Biochemist: The target is a bacterial DUF503 domain-containing protein: MKCCLGLLTVELHFGESRSLKDRRRIMNSVKERIRQRFNVSVAEADFGDVWQRGGLIISGAAVTPAAVEQCFRSLLSFLEEDPRILVISPQIRYYE

The starting binder is a nanobody, numbered sequentially along its chain: QVQLQESGGGLVQAGGSLRLSCATSTHTLDKYNIAWFRQAPGKEREFVAVLKAVGDSIDYANSVKNRFTISRDNAKNTVYLQMNSLKPEDTAVYYCAARGREIKISPDGNSFNWGQGTQVTVSS

Predicted starting complex, target first:
């Protein structure tokens, strides 16, 4: 059976967030919007004590690496449309 | 592929100002997210400012907020970074970076098209 697991990691910059509370609110919104639109698992990565920075860990499965990449490209395009965040350094790893 | 050219770097005394420019002859920049990053020797490249195409939103790194201003002149197809109240810790190579709506994925995580960089040196 052909299968592929993908791991997408991204750093996010949050806009002129005024607090860690603002960052938390935006991050929770982003995670929920991803879960609603994409068949992926999403978790938050620790980026230390800088309240303008955060990270996402995203996993998805498909039959081929190309199908995983297409899913992640669509997800990244979805994130790029959100004016509250900037996607930085998206990295992908494949496990076949 | 967007080809970016930065200019306006140089040597300036602390408290001084510089204006960086980012231009291209290959594409219209108003459809791109245009960001400034900087890299000091021995440090990782860090985010400075972004002007997003969607909603024309502007964001800054906290370390430069209220001192730096990003702007765009569509007639000149140029994005600027006005840097005021410069400090020695602002010394770095400054990079202009552009990204369209579709984010490319690469093994090294590079999703922007980068210029060659311009050196800013702030003396005490």
């Amino acid at each position: 059976m052909k299968c592929c697991l993908g791991l997408l990691t991204v750093e996010l910059h949050f806009g002129e967030s005024r607090s860690l509370k603002d960052r938390r609110r935006i991050m929770n919104s982003v995670k929920e919007r991803i879960r609603q639109r994409f068949n992926v698992s999403v978790a938050e990565a620790d980026f230390g004590d800088v309240w303008q920075r955060g990270g996402l860990i995203i996993s998805g499965a498909a039959v081929t690496p190309a199908a995983v990449e297409q899913c992640f490209r669509s997800l990244l395009s979805f994130l790029e449309e959100d004016p509250r965040i900037l996607v930085i350094s998206p990295q992908i790893r494949y496990y076949e | 592929q967007v080809q970016l050219q930065e200019s306006g770097g140089g040597l300036v005394q602390a408290g001084g100002s510089l204006r960086l420019s980012c231009a291209t002859s290959t594409h219209t920049l108003d459809k791109y997210n245009i960001a400034w990053f900087r890299q000091a020797p021995g440090k990782e490249r860090e985010f400075v400012a972004v002007l997003k195409a969607v909603g024309d939103s502007i964001d800054y790194a906290n370390s430069v907020k209220n001192r730096f201003t990003i702007s765009r002149d569509n007639a000149k197809n140029t994005v600027y970074l006005q840097m005021n109240s410069l400090k020695p810790e602002d010394t770095a190579v400054y990079y202009c970076a552009a990204r369209g709506r579709e984010i490319k994925i690469s093994p090294d995580g590079n999703s922007f098209n980068w210029g060659q960089g311009t050196q800013v040196t702030v003396s005490s």

How does it sit?

Structural biologist: Its CDR3 lays Ile103 and Ile105 against a target helix bearing Phe72, Leu76 and Glu80, while its Arg99 and Arg101 form salt bridges with target Glu80 and Glu81. Binder Phe47 and Val50 cover Leu86 on a target strand. Every structure and effect here is computed, and none is measured.

Biochemist: With that as the template, does Ile103Gln enhance binding?

Structural biologist: No, predicted binding falls. Isoleucine rests against target Leu76, Glu80 and Val87, whereas glutamine makes no lasting contact, and binder Ile105 and Asp108 lose contacts too. A polar amide probably suits this greasy patch poorly.

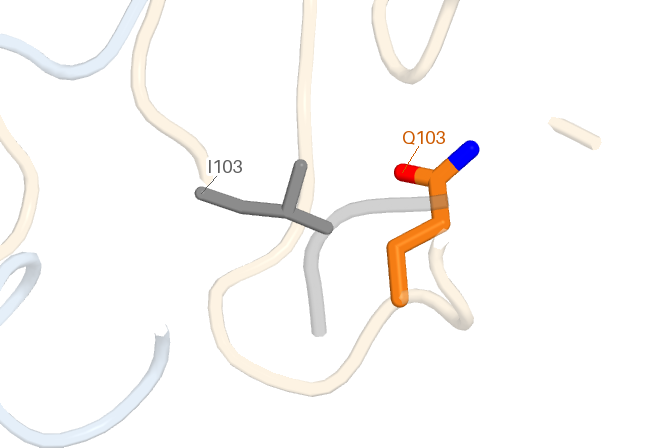
Ile103Gln, with no target residue near enough to draw; close-ups show old side chains gray, new ones orange and target residues blue. The close-ups each come from a single predicted structure, whose polar contacts are dashed; the text goes by what most predictions agree on, which may be fewer bonds.

Biochemist: Lys104His with Asp108Pro: good idea or bad?

Structural biologist: Bad, with a large predicted drop and no reliable pose. Lys104 only grazes the target, but Asp108 makes a backbone hydrogen bond to target Gln91. Proline restricts the backbone and might disrupt that, though either mutation could be responsible.

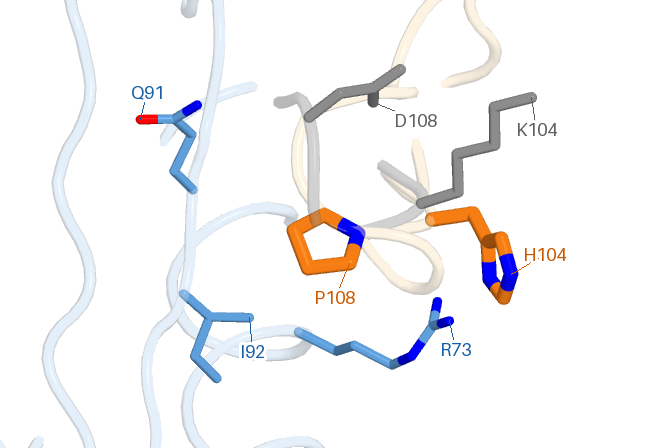
Lys104His and Asp108Pro overlaid on the template's pose, by target Arg73, Gln91 and Ile92.

Biochemist: Were the binder to carry Ser57Thr and Gly109Pro, how would it fare?

Structural biologist: Likely worse than the template, and its placement is uncertain. Ser57 brushes target Pro83, and Gly109 skims target Ser89, Pro90 and Gln91. CDR3 may need glycine's flexibility there, but the pair can't be separated.

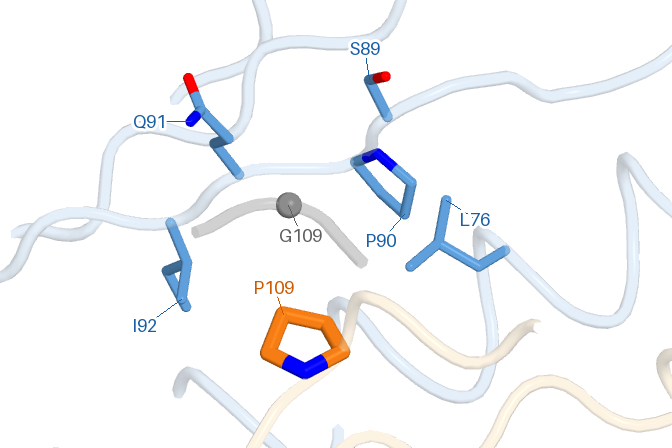
Gly109Pro overlaid on the template's pose, near target Ser89, Pro90 and Gln91.

Biochemist: Does Lys104Arg improve binding?

Structural biologist: No, predicted binding is essentially unchanged, so the template stays. Lysine grazes target Arg73 and Pro90, and arginine only Pro90. Binder Asp59 gains a hydrogen bond to target Gly15's backbone, without evident benefit.

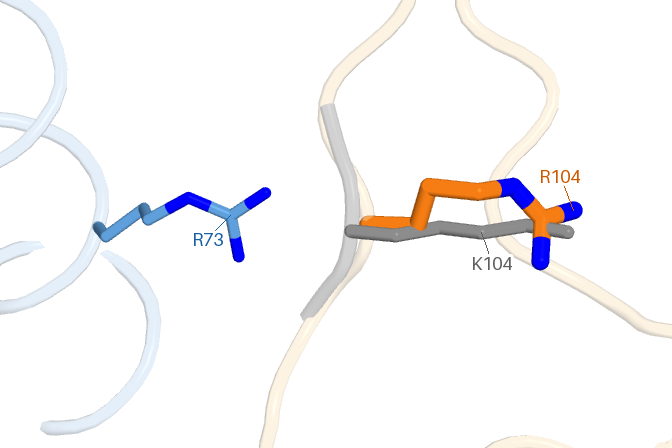
Lys104Arg beside target Arg73.

Biochemist: Is Asp59Glu with Arg99His a good idea?

Structural biologist: No, modelled binding falls sharply, with no dependable pose. Asp59 lies against target Gly15, and Arg99 bonds to target Glu80 and Val87's backbone. Histidine may miss those partners, or the longer glutamate may approach target Glu16, a like charge.

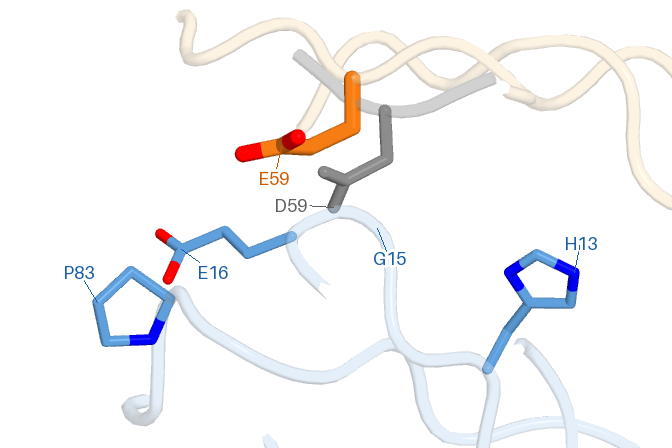
Asp59Glu near target His13, Gly15, Glu16 and Pro83.

Biochemist: How would Ile103Asp compare with the template?

Structural biologist: Likely far worse, and no convincing pose emerges. Aspartate replaces the hydrocarbon covering target Leu76 and Val87 with a negative charge beside target Glu80. Repulsion could explain why it fares worse than glutamine.

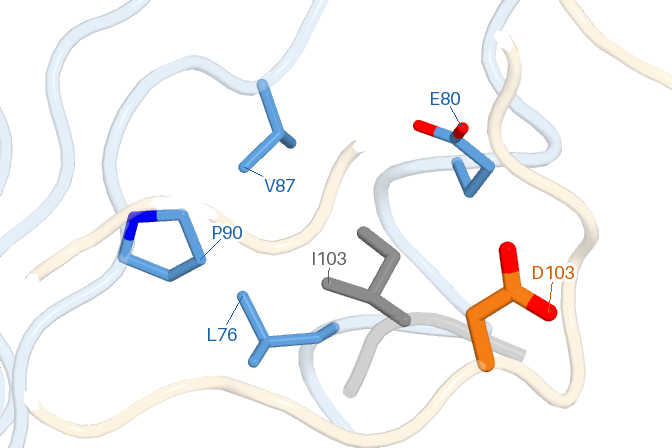
Ile103Asp overlaid on the template's pose, by target Leu76, Glu80 and Val87.

Biochemist: Do Ser57Thr and Ile105Leu together enhance binding?

Structural biologist: Yes, predicted binding improves, and both enter the template. Thr57 still just brushes target Pro83, and Leu105 keeps isoleucine's partners, target Phe72, Arg73, Leu76 and Ile92. Binder Ser106 gains a backbone-to-backbone hydrogen bond with target Ile92, and binder Glu44 a salt bridge with target Arg53. Leucine's different branching may settle the loop, but this round doesn't isolate it.

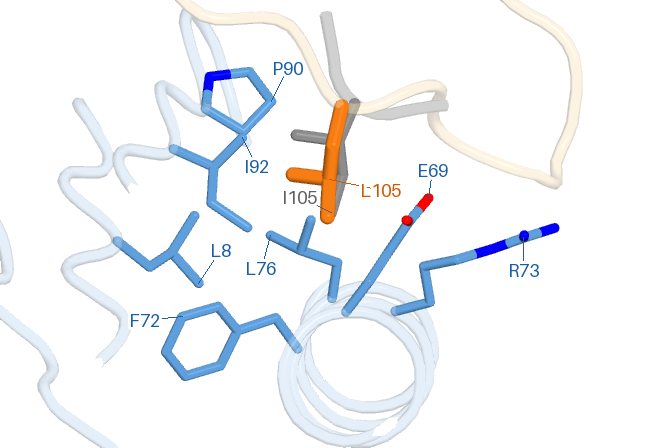
Ile105Leu among target Phe72, Arg73, Leu76 and Ile92.

Biochemist: Val54His plus Ile103Leu: good or bad for binding?

Structural biologist: Bad; expected affinity drops. Val54 skims target Glu80 and Glu81, histidine only Glu81. Leu103 keeps target Leu76 and Glu80 but loses Val87, and binder Leu105 leaves target Arg73. Shape may matter at 103 as well as greasiness, though histidine could share the blame.

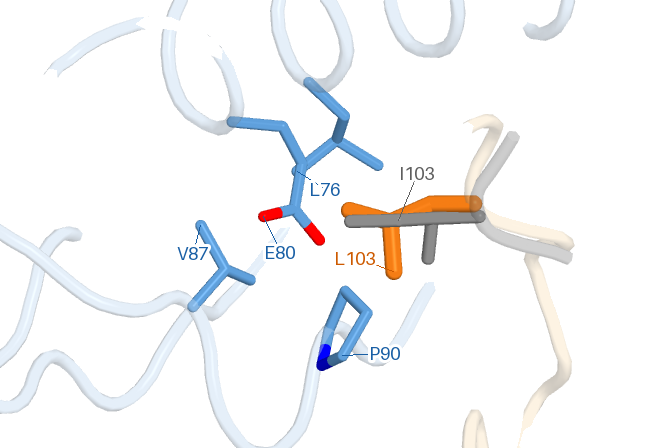
Ile103Leu by target Leu76, Glu80 and Val87.

Biochemist: Were the binder to carry Arg99Gln, how would it do?

Structural biologist: Likely better, and this becomes the template. Glutamine keeps the hydrogen bond to target Val87's backbone and gives up the salt bridge to target Glu80, which binder Arg101 takes over. Binder Val54 and Leu105 gain packing on target Pro83 and Pro90 respectively, although salt bridges to target Arg53 and Arg73 disappear. A smaller, neutral donor may let the surfaces fit more closely.

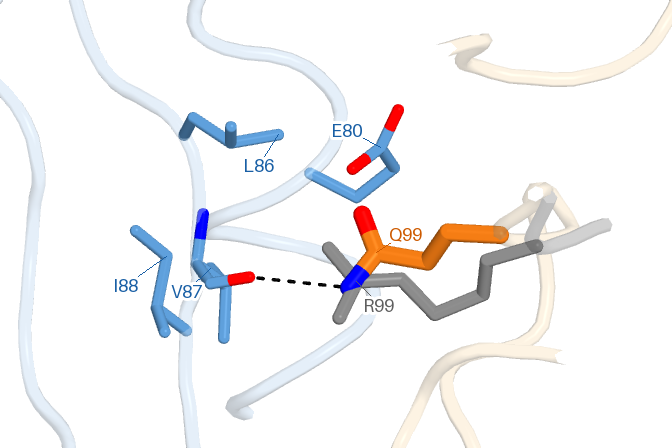
Arg99Gln near target Glu80, Leu86 and Val87.

Biochemist: Does Thr57Ile with Gly109Asn strengthen binding?

Structural biologist: No, predicted binding is much weaker. Both positions remain marginal, 57 by target Pro83 and 109 by target Pro90 and Gln91, but binder Ser106 loses its backbone bond to target Ile92. Both rounds replacing Gly109 suggest the loop prefers glycine, though each also alters 57.

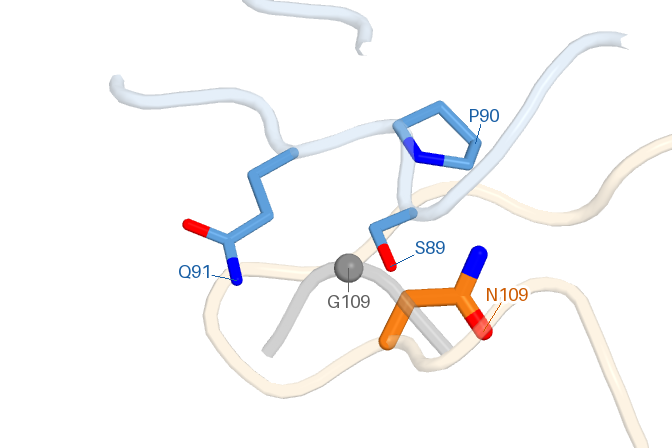
Gly109Asn beside target Ser89, Pro90 and Gln91.

Biochemist: Good idea or bad: Val50Ala with Ile103Arg?

Structural biologist: Bad; computed binding drops steeply, leaving no trustworthy pose. Alanine offers less surface to target Leu86 than valine, and arginine brings a long, charged side chain to target Leu76 and Val87. Both hydrophobic contacts may suffer.

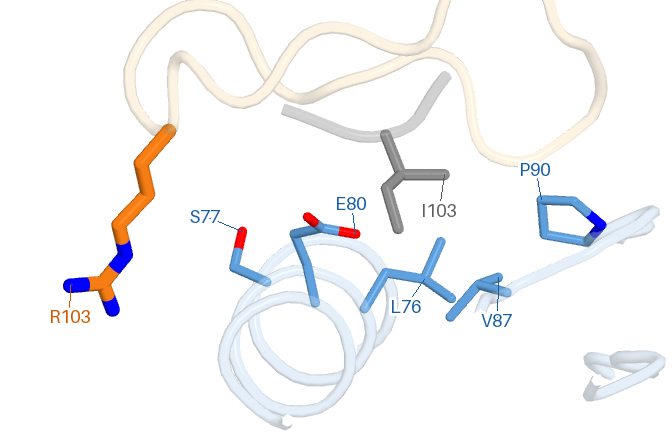
Ile103Arg overlaid on the template's pose, by target Leu76, Glu80 and Val87.

Biochemist: How would Glu102Asp fare?

Structural biologist: Likely on par with the template, which stays. Glutamate has no persistent target contact here, and aspartate merely brushes target Ser77, so shortening the acid seems to matter little.

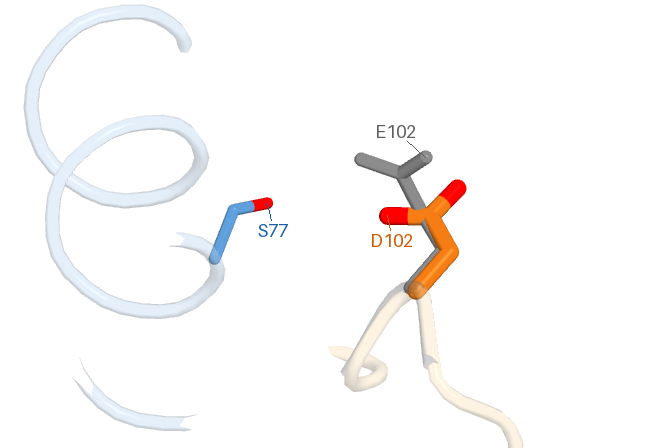
Glu102Asp near target Ser77.

Biochemist: Do Arg101Asn and Pro107Tyr enhance binding?

Structural biologist: No, they greatly reduce predicted binding. Arg101 lies against target Glu80 in a salt bridge, whereas neutral asparagine hardly reaches it. Pro107's backbone bonds to target Gln91, while tyrosine only skims that strand. Binder Val54 and Leu105 also shed contacts. Either mutation could be costly.

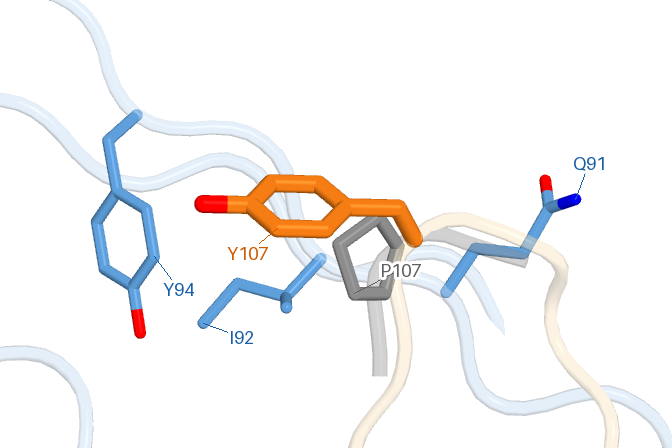
Pro107Tyr by target Gln91, Ile92 and Tyr94.

Biochemist: Is Val50Leu with Lys52Pro good or bad?

Structural biologist: Bad, with a large predicted loss and no settled pose. Lys52 hydrogen-bonds to the backbone of target Glu80, Asp82 and Ile85, and proline has no donor to offer. Leucine might also crowd target Leu86, where valine fits.

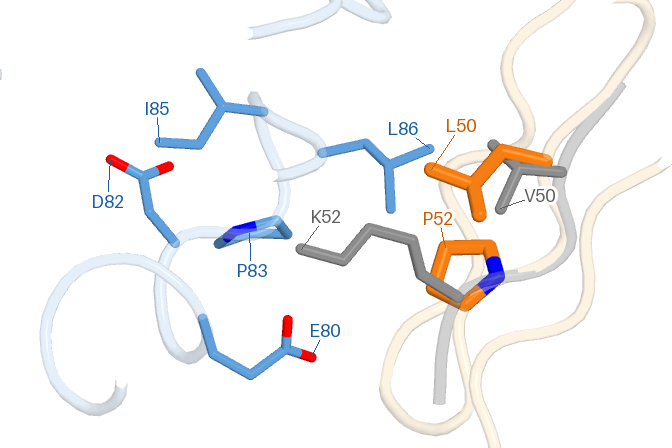
Val50Leu and Lys52Pro overlaid on the template's pose, by target Glu80, Asp82, Ile85 and Leu86.

Biochemist: Were the binder to carry Gln99Asn and Ile103Asn, how would it compare?

Structural biologist: Likely far worse, without a credible pose. Asparagine at 99 may be too short for glutamine's bond to target Val87, and at 103 it again puts a polar group on the patch around target Leu76.

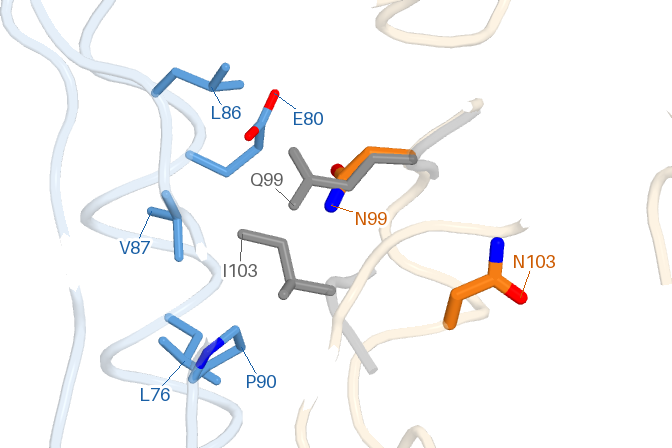
Gln99Asn and Ile103Asn overlaid on the template's pose, by target Leu76, Glu80 and Val87.

Biochemist: Does Ile34Met with Lys104Arg improve binding?

Structural biologist: Yes, predicted binding rises, and both are kept. Neither residue at 34 holds a target contact, and arginine, like lysine, only grazes target Pro90, so the contacts don't explain it. Lys104Arg alone is neutral on the starting template, which hints at Met34 without isolating it.

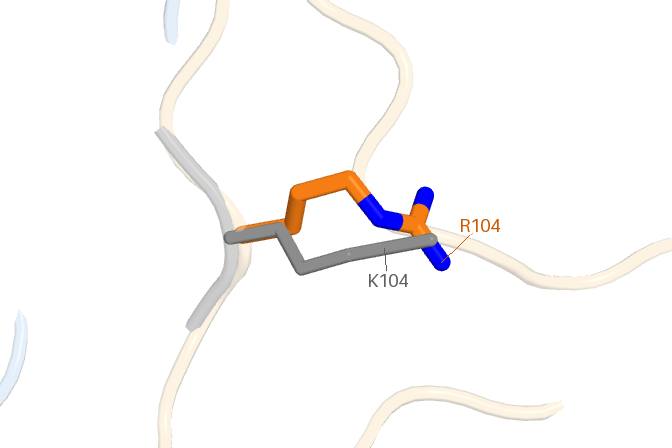
Lys104Arg, with no target residue near enough to draw.

Biochemist: Which design is best overall?

Structural biologist: The one carrying Ile34Met, Ser57Thr, Arg99Gln, Lys104Arg and Ile105Leu, predicted to bind far better than the start, with a confidently modelled interface: QVQLQESGGGLVQAGGSLRLSCATSTHTLDKYNMAWFRQAPGKEREFVAVLKAVGDTIDYANSVKNRFTISRDNAKNTVYLQMNSLKPEDTAVYYCAAQGREIRLSPDGNSFNWGQGTQVTVSS

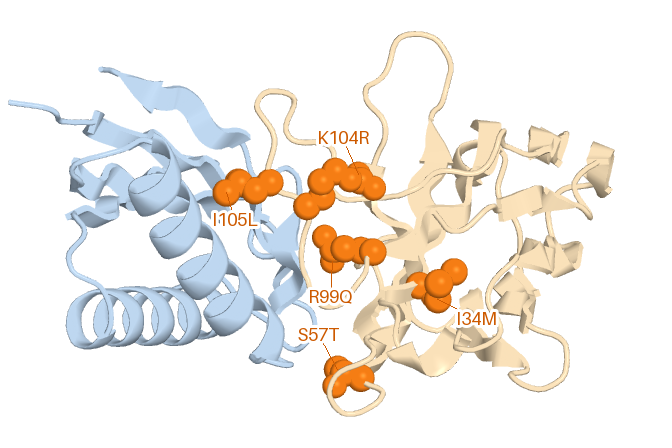
The final complex, target pale blue and binder pale orange, with side chains that differ from the start as orange spheres.

Biochemist: What does this target want from a binder?

Structural biologist: The predictions favor hydrophobic side chains along its helix and strands: Ile103 against target Glu80 and Val87, Leu105 against target Phe72, Leu76, Pro90 and Ile92, and Phe47, Val50 and Phe112 around target Leu86. Its acidic Glu80 and Glu81 suit a positive partner, binder Arg101. Its exposed backbone takes hydrogen bonds from binder Lys52 and Gln99, and at 99 glutamine is favored over arginine. The binder's own backbone at 106 and 107 bonds to target Ile92 and Gln91.

They disfavor polar or charged residues at binder 103. Less certainly, since those mutations come in pairs, they also argue against new prolines at 52, 108 or 109, resizing Val50, and giving up Arg101 or Gly109.